# Side-chain swaps in a nanobody against a DUF86 domain-containing protein

The site on this DUF86 domain-containing protein posed a problem of mixed chemistry. Its largely helical surface set aromatic and aliphatic side chains among charged ones, and a binder had to accommodate both kinds at close quarters. All structures and binding outcomes here were computed, and none came from an assay.

Target sequence: MTDRISVDHLEDILDAAEKAQGFVEGTTYETFVDDDKTVFAIIRALEIIGEATKRLPETLRNEYAQVSWSSMAGMRDRLIHDYGDVDRRIVWRTVQDELPEVRRQLRTIMDEIEE

Starting nanobody: EVQLVESGGGLVQAGGSLRLSCVASGIDVEDHLLAWYRQPPGNERDWVATILSDLTAYADSVKGRFTVSRDNAKNTLYLQMNSLEPEDTATYYCWDFESDIWGQGTLVTVSS

Predicted starting complex, target first:
Amino acid sequence: MTDRISVDHLEDILDAAEKAQGFVEGTTYETFVDDDKTVFAIIRALEIIGEATKRLPETLRNEYAQVSWSSMAGMRDRLIHDYGDVDRRIVWRTVQDELPEVRRQLRTIMDEIEE
Amino acid sequence: EVQLVESGGGLVQAGGSLRLSCVASGIDVEDHLLAWYRQPPGNERDWVATILSDLTAYADSVKGRFTVSRDNAKNTLYLQMNSLEPEDTATYYCWDFESDIWGQGTLVTVSS
Repeated sequence: MTDRISVDHLEDILDAAEKAQGFVEGTTYETFVDDDKTVFAIIRALEIIGEATKRLPETLRNEYAQVSWSSMAGMRDRLIHDYGDVDRRIVWRTVQDELPEVRRQLRTIMDEIEE
Repeated sequence: EVQLVESGGGLVQAGGSLRLSCVASGIDVEDHLLAWYRQPPGNERDWVATILSDLTAYADSVKGRFTVSRDNAKNTLYLQMNSLEPEDTATYYCWDFESDIWGQGTLVTVSS
């Protein structure tokens, strides 16, 4: 059921999530909110997550239905009106509150596939 | 394979201008987060400017003097540098966030 293309997309999601969390490591919201380069990098990472999630086969998503795939696919859309109106508080909360669980769940999937 | 090739560096007098180019292959500059960094002699690499879609951001030291832009048809990233100062002397690199690939760099020397 799982093929190399699915593994590549899962790896893209994990890599992007790790990058996004790395950018806020050891920082505060007050520092983050004014750091345009970091905010833009996280926005791009969340776009990558959404794009890669949409490319996963429906059969894989159904096998792991406990994962909130639709929320992941819509990550970018929840952040921006059209790039000009990004809500940086939502960006921050997405990285701090959602990405750790995404990483944990996808690592479990990757471990099961590789076994 | 992602490749980034910078050009346009050289020697310029203080107050002068240069435009740097970064030609990309293996990615579409339109879709990617791209940035300029610079490494002054004997120092670490410093962030200069970032572009993502219509969004741009600049280091405080270059705001108002430098402009990052792209030409999607030529798949090229630009850095327009005006009112150059000796402190702008550095090797300038372009960088792609997603691939973590750097160009080879182009040297800018600003003489007083």

Numbering ran sequentially along each chain and followed no antibody scheme. In the starting model, the binder's CDR1 and CDR2 loops lay around target Phe40 and Arg44, CDR3 reached across to target Lys19 and Phe23, and framework Trp47 rested on target Lys37. Each mutant was built on the running best, initially this design, and compared with it.

## Aspartate in place of Glu98

Binder Glu98, in CDR3, formed a salt bridge with target Arg44, a backbone hydrogen bond to Lys19 and a contact with Ile48. The mutant's predicted interface was better, and it became the running best. Aspartate preserved all three interactions and also packed against Arg44. Being one methylene shorter, it may have held the same charge against the arginine more snugly.

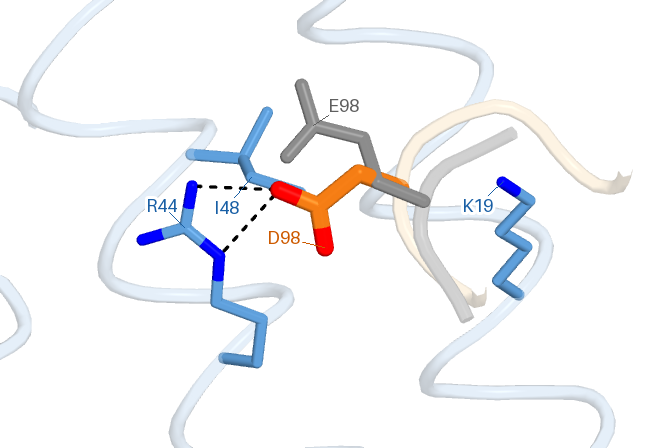
Aspartate in place of Glu98 near target Lys19, Arg44 and Ile48, with the old side chain gray, the new one orange and target residues blue. Dashes in these pictures mark polar contacts in a single prediction; the text goes by what most predictions agree on, which may be fewer bonds.

## Alanine in place of Thr56

Binder Thr56, in CDR2, only grazed target Phe40. The mutant brought neither gain nor loss in predicted binding, and threonine stayed. Alanine grazed the same ring, suggesting that threonine's hydroxyl and branching contributed little.

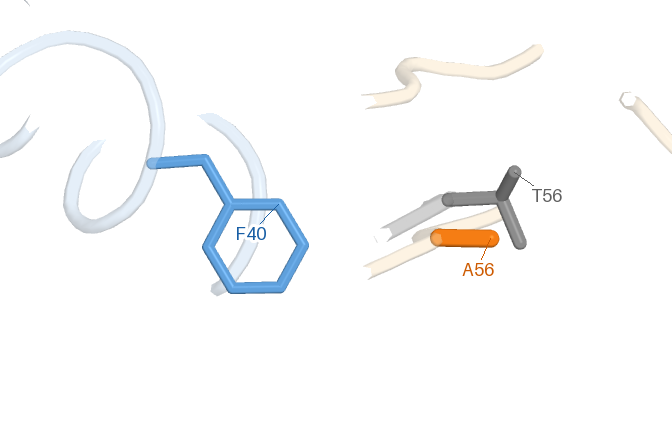
Alanine in place of Thr56 beside target Phe40.

## Phenylalanine in place of His32, histidine in place of Leu33

In the binder's CDR1, His32 brushed target Arg44, while Leu33 lay against Phe40, Ala41 and Arg44. Together the swaps sharply decreased predicted affinity and were discarded. The mutant could not be placed reliably on the target, so its contacts were unknown. A polar imidazole may have suited leucine's largely nonpolar niche poorly, but neither swap was tested alone.

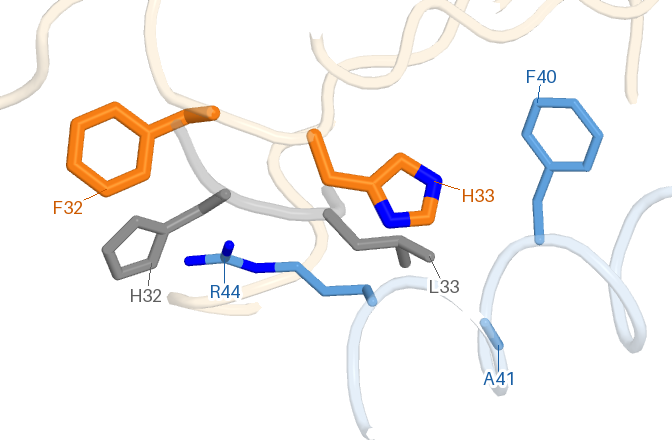
Phenylalanine in place of His32 and histidine in place of Leu33, with target Phe40, Ala41 and Arg44.

## Alanine in place of Trp95, leucine in place of Asp98

In the binder's CDR3, Trp95 skimmed target Phe23, and Asp98 engaged Lys19, Arg44 and Ile48. The modelled interface was far worse than that of the running best, which stood. Ala95 made no lasting contact. Leu98 kept the backbone bond and leaned on target Phe23 and Arg44, but could form no salt bridge. Neighboring binder Phe97 lost its backbone bond to Lys19 and its packing with Lys19 and Arg44, so the loss of bulk, charge or both probably unsettled the loop.

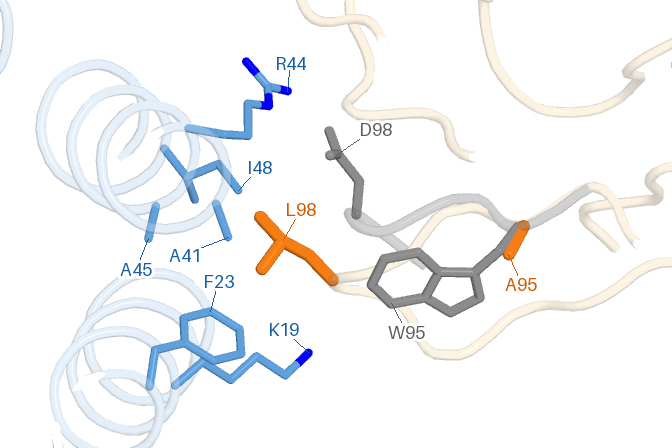
Alanine in place of Trp95 and leucine in place of Asp98 near target Lys19, Phe23 and Arg44, with the old binder laid onto the new pose.

## Glutamate in place of Asp31, tyrosine in place of Phe97

Binder Asp31, in CDR1, hydrogen-bonded through its backbone to target Arg44. Binder Phe97 nestled among target Lys19, Phe23, Ala41, Arg44 and Ala45, with a backbone bond to Lys19. The mutant was predicted to bind worse and was dropped. Glu31 kept its bond. Tyr97 gained one to the Ala41 backbone but let go of Lys19 and Ala45, while binder Asp98 lost Lys19 and Ile48. The contacts pointed toward tyrosine, though this pair could not establish that.

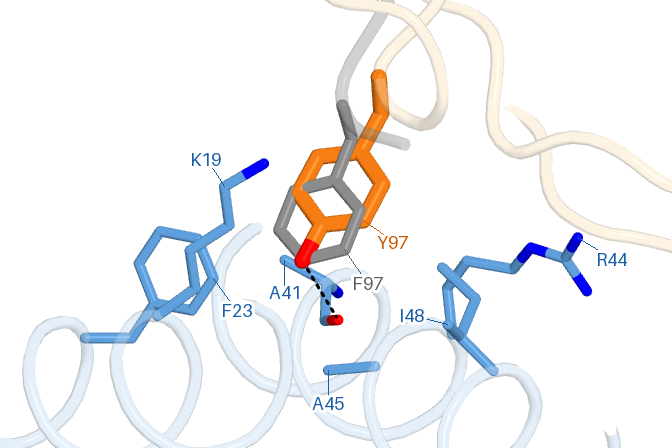
Tyrosine in place of Phe97 among target Lys19, Phe23, Ala41, Arg44 and Ala45.

## Leucine in place of Thr56

Binder Thr56 sat at the fringe of target Phe40. This swap left predicted affinity essentially unchanged and was not kept. Leucine made no more of the ring than alanine had, so the position seemed poorly placed to exploit a larger hydrophobic group.

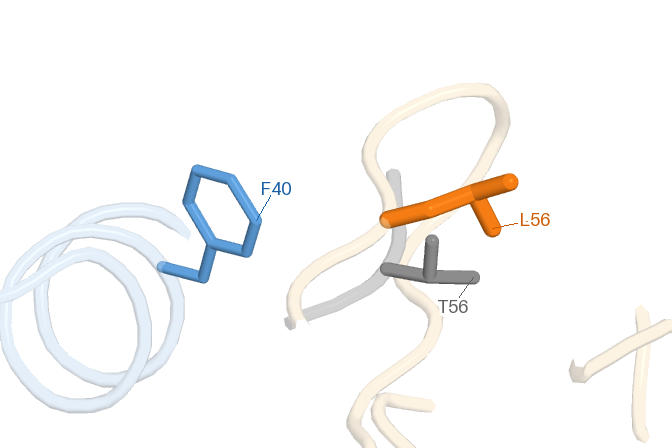
Leucine in place of Thr56 beside target Phe40.

## Glutamate in place of Asp31

This swap was now made alone, at the binder residue whose backbone bonded to target Arg44. The predicted interface was about equal to that of the running best, and aspartate stayed. Glutamate retained the bond, as was reasonable for a main-chain interaction that need not depend on side-chain length.

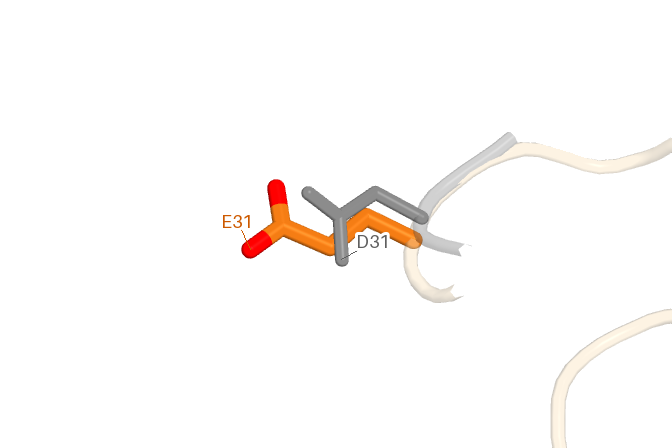
Glutamate in place of Asp31, with no target residue close enough to be drawn.

## Threonine in place of Asp31, aspartate in place of Ala57

Binder Asp31 supplied its backbone bond to target Arg44, and Ala57, in CDR2, sat against target Asp36 and Phe40. With far weaker predicted binding, the mutant was dropped. The binder shifted on the target, Thr31 held no stable contact, and Asp57 kept Phe40 but left Asp36. Repulsion between the two aspartates was a plausible cause, although threonine could also have disturbed CDR1.

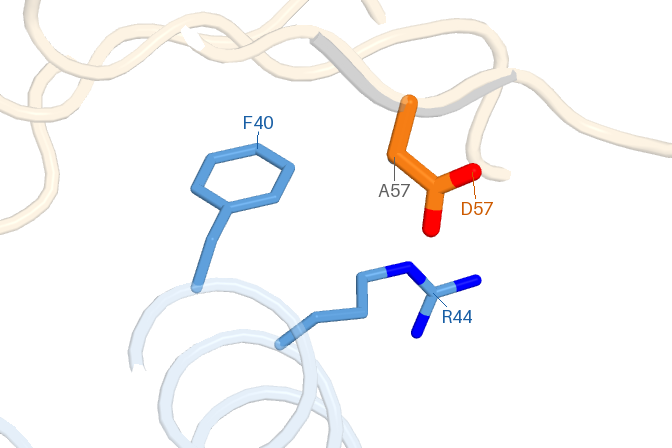
Aspartate in place of Ala57 with target Phe40 and Arg44, the old binder laid onto the new pose.

## Serine in place of His32, tyrosine in place of Leu55

Binder His32 lightly touched target Arg44, and Leu55, in CDR2, rested on target Phe40. The pair decreased predicted affinity and was set aside. Ser32 had no persistent contact, Tyr55 still lay on Phe40, and binder Asp98 stopped packing against Arg44. Looser enclosure of the arginine might have been responsible, but the two swaps could not be separated.

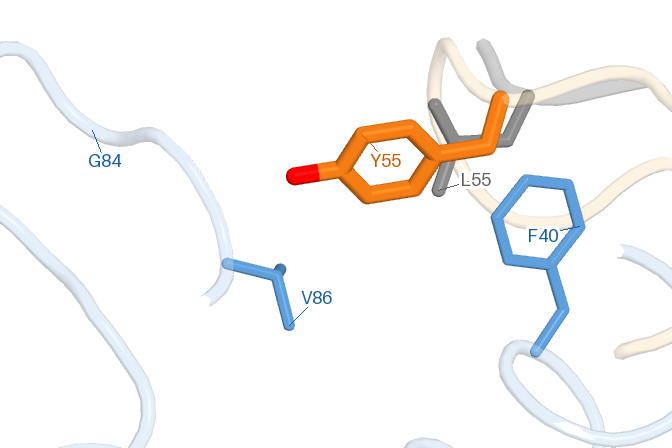
Tyrosine in place of Leu55 near target Phe40, Gly84 and Val86.

## Tyrosine in place of Phe97

This time only binder Phe97 changed, in its niche between target Lys19, Phe23, Ala41, Arg44 and Ala45. The predicted interface was worse than that of the running best, so phenylalanine stayed. Tyrosine again bonded to the Ala41 backbone and gave up Lys19 and Ala45, and binder Asp98 again lost Lys19 and Ile48. This swap was therefore enough to explain the earlier paired result. Accommodating the hydroxyl apparently displaced the loop, costing more than one hydrogen bond repaid.

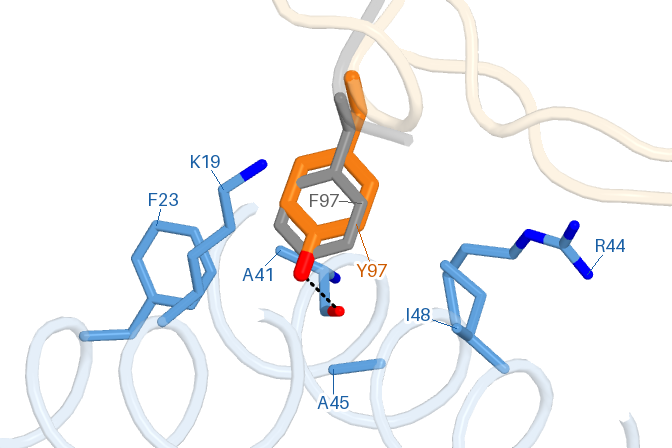
Tyrosine in place of Phe97, with target Lys19, Phe23, Ala41, Ala45 and Ile48.

## Lysine in place of Ala57, asparagine in place of Asp98

Binder Ala57 touched target Asp36 and Phe40, while Asp98 paired with target Arg44 and contacted Lys19 and Ile48. The mutant was expected to bind far worse and was dropped. No trustworthy binding arrangement emerged. Asparagine removed the charge needed for the salt bridge, and lysine may have been too long for alanine's space; either could have mattered.

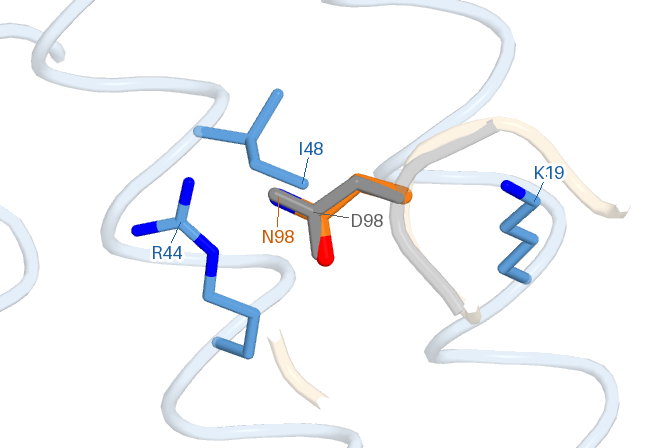
Asparagine in place of Asp98 near target Lys19, Arg44 and Ile48, with the mutant laid onto the earlier design's pose.

## Threonine in place of Leu33, arginine in place of Phe97

Binder Leu33 and Phe97 both contacted target Ala41 and Arg44, with leucine also covering Phe40 and phenylalanine reaching Lys19, Phe23 and Ala45. Predicted affinity fell steeply, and neither swap was kept. The model left the binder's position uncertain. In chemical terms, the pair removed two hydrophobic side chains and put a positive charge where target Lys19 and Arg44 could repel it, though each swap's share was unknown.

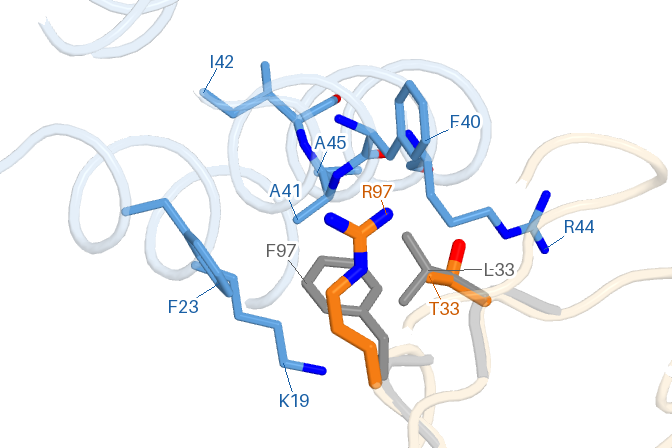
Threonine in place of Leu33 and arginine in place of Phe97 near target Lys19, Phe23, Phe40 and Arg44, with the mutant laid onto the earlier design's pose.

## Glutamate in place of Asp31, asparagine in place of Leu52

Binder Asp31 had its backbone bond to target Arg44, and Leu52, in CDR2, fitted against target Phe40, Ile43 and Arg44. The computed interface was much worse than that of the running best, which was retained. Glu31 kept the bond, but Asn52 lost Ile43 and only skirted Phe40 and Arg44. Since glutamate alone had been neutral, the likely cause was a short polar amide failing to cover this hydrophobic patch.

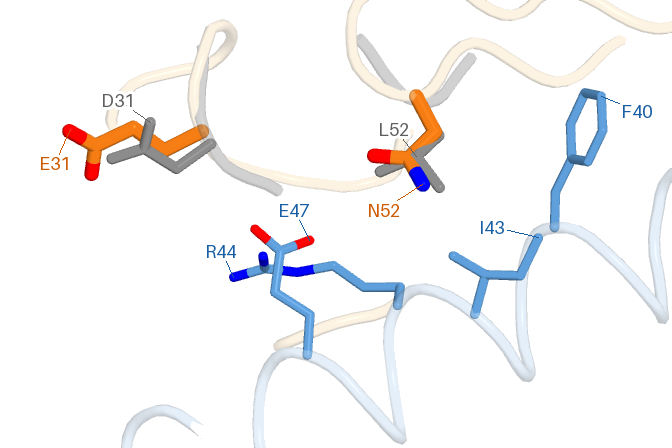
Glutamate in place of Asp31 and asparagine in place of Leu52, with target Phe40, Ile43, Arg44 and Glu47.

## Glutamate in place of His32, tyrosine in place of Asp98

Binder His32 was at the edge of target Arg44, with which Asp98 formed its salt bridge. Predicted to bind less well, this mutant was dropped. Glu32 made its own salt bridge to Arg44. Tyr98 left the arginine, kept target Lys19 and Ile48, and hydrogen-bonded to target Asp12. The result suggested that a bridge from CDR1 could not replace the one from CDR3, although neither swap was isolated.

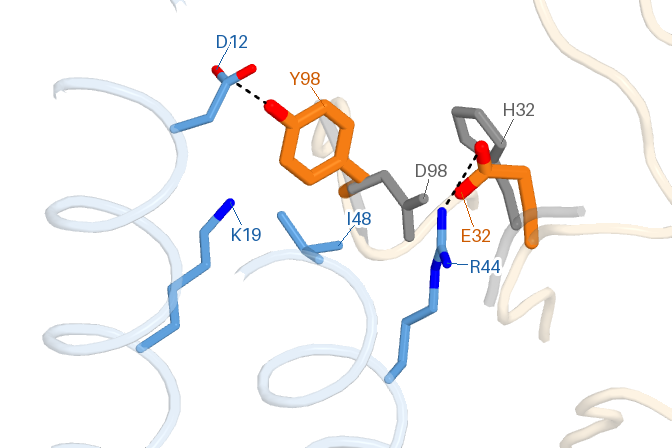
Glutamate in place of His32 and tyrosine in place of Asp98, with target Asp12, Lys19, Arg44 and Ile48.

## Glutamine in place of Leu52

Binder Leu52 spanned target Phe40, Ile43 and Arg44. The swap lowered predicted affinity, and leucine stayed. Glutamine held on to Arg44 alone. Although longer than asparagine, it likewise ended in an amide, probably a poor partner for the two nonpolar side chains.

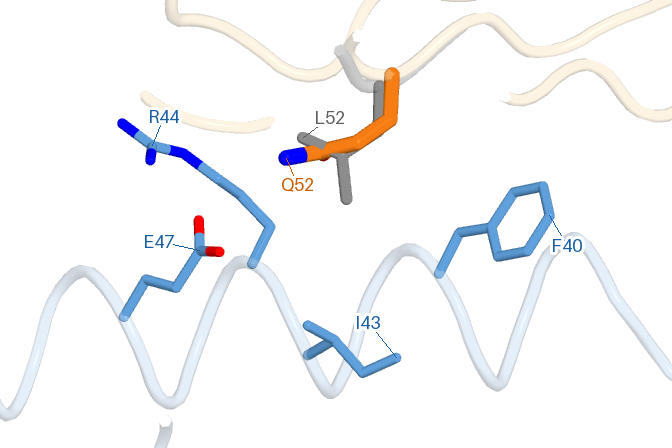
Glutamine in place of Leu52 near target Phe40, Ile43, Arg44 and Glu47.

## Phenylalanine in place of Trp95

Binder Trp95 made only glancing contact with target Phe23. The predicted interface was far worse than that of the running best, and the swap was discarded. Phe95 had no consistent target contact. Binder Thr50 gained packing with target Phe40, but binder Phe97 lost Ala45, and both Phe97 and Asp98 lost their backbone bonds to target Lys19. Tryptophan's small direct contact could hardly explain this. More likely the indole braced CDR3, which also fitted the disturbance seen in the Ala95 mutant.

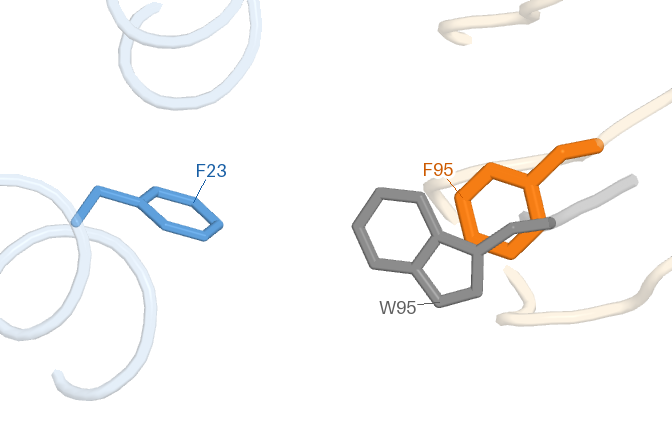
Phenylalanine in place of Trp95 near target Phe23.

## Arginine in place of Leu52

Binder Leu52 covered target Phe40 and Ile43 and adjoined Arg44. The mutant was modelled as a weaker binder and dropped. Arg52 formed a salt bridge with target Glu47, but it abandoned Phe40 and Ile43 and lay against the like-charged Arg44. As with both amides, lost hydrophobic packing was the probable cost, here perhaps compounded by repulsion.

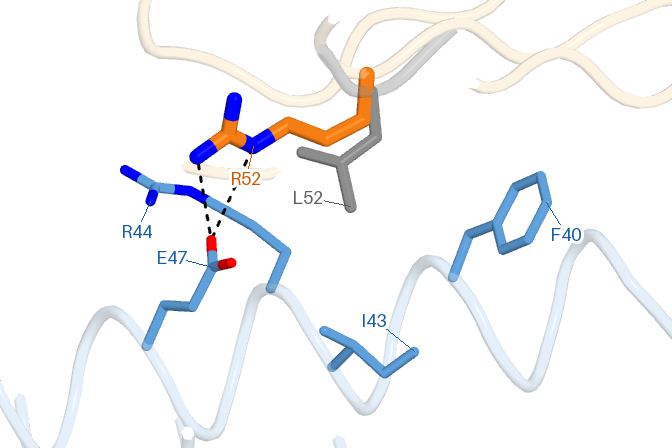
Arginine in place of Leu52 with target Phe40, Ile43, Arg44 and Glu47.

## Arginine in place of Leu55, glycine in place of Ala57

Binder Leu55 and Ala57 both rested on target Phe40, and alanine also met Asp36. The pair increased predicted affinity, and the mutant became the running best. Arg55 stayed on Phe40 and added a hydrogen bond to the backbone of target Gly84. Gly57 drew back to faint contact with Asp36 and Phe40, while binder Thr50 came to pack against Phe40. Arginine's reach may have added an anchor, and glycine may have let CDR2 settle, but neither could be credited alone.

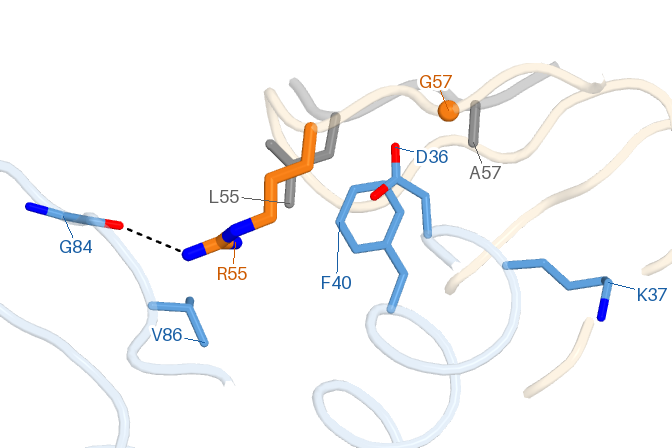
Arginine in place of Leu55 and glycine in place of Ala57, with target Asp36, Phe40, Gly84 and Val86.

## Phenylalanine in place of Leu33, aspartate in place of Leu52

Both binder leucines lay against target Phe40 and Arg44, with Leu33 also touching Ala41 and Leu52 touching Ile43. The predicted interface was far worse than that of the running best, which remained in place. No dependable model of the complex was obtained. Aspartate fitted the pattern of unfavorable polar residues at position 52, though the larger ring at 33 might also have crowded the site.

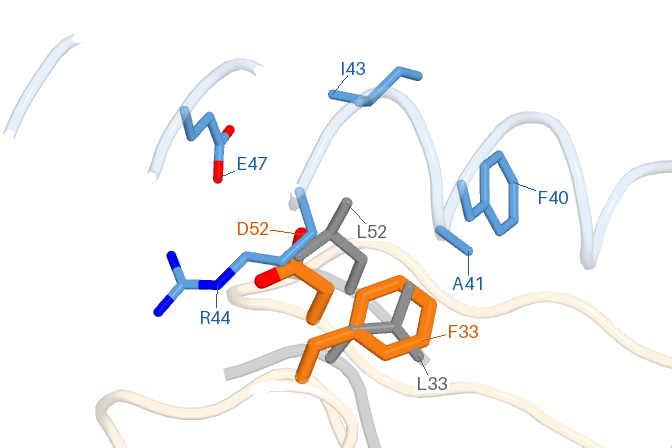
Phenylalanine in place of Leu33 and aspartate in place of Leu52, with target Phe40, Ala41, Ile43, Arg44 and Glu47.

## The final design and the target's preferences

The overall best carried arginine in place of Leu55, glycine in place of Ala57 and aspartate in place of Glu98. Its interface was confidently modelled, and it was predicted to bind far better than the starting design.

Final nanobody: EVQLVESGGGLVQAGGSLRLSCVASGIDVEDHLLAWYRQPPGNERDWVATILSDRTGYADSVKGRFTVSRDNAKNTLYLQMNSLEPEDTATYYCWDFDSDIWGQGTLVTVSS

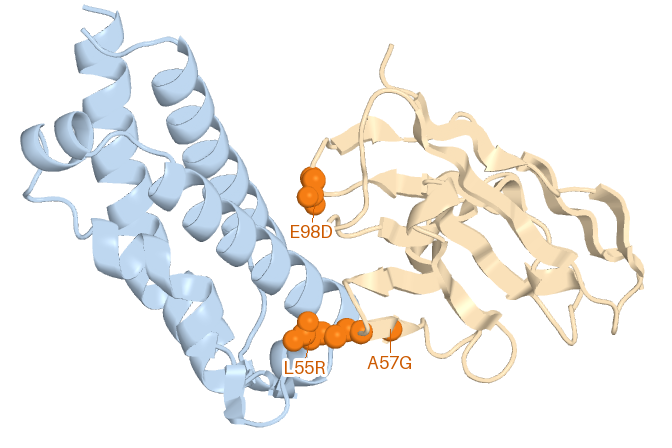
The final complex, with the target pale blue, the binder pale orange and side chains that differ from the start as orange spheres.

The predictions favored nonpolar cover over target Phe40, Ala41 and Ile43, supplied by binder Leu33 and Leu52, although position 33 was only varied in pairs. In the binder's CDR3 they favored tryptophan at 95, apparently as a brace, an unsubstituted phenyl ring at 97, and a short acid at 98 facing target Arg44. Main-chain bonds from binder positions 97 and 98 to target Lys19, and from 31 to Arg44, completed the core. In CDR2, arginine at 55 with glycine at 57 was favored as a pair, while position 56 tolerated both smaller and larger side chains.

The predictions argued against polar residues at binder position 52, a hydroxyl on the ring at 97 and a smaller residue at 95. With less certainty, since the swaps came in pairs, they also disfavored charge at 57 and loss of the acid at 98. A new hydrogen bond or salt bridge did not make up for surrendered packing around target Phe40 or a loosened hold on Lys19.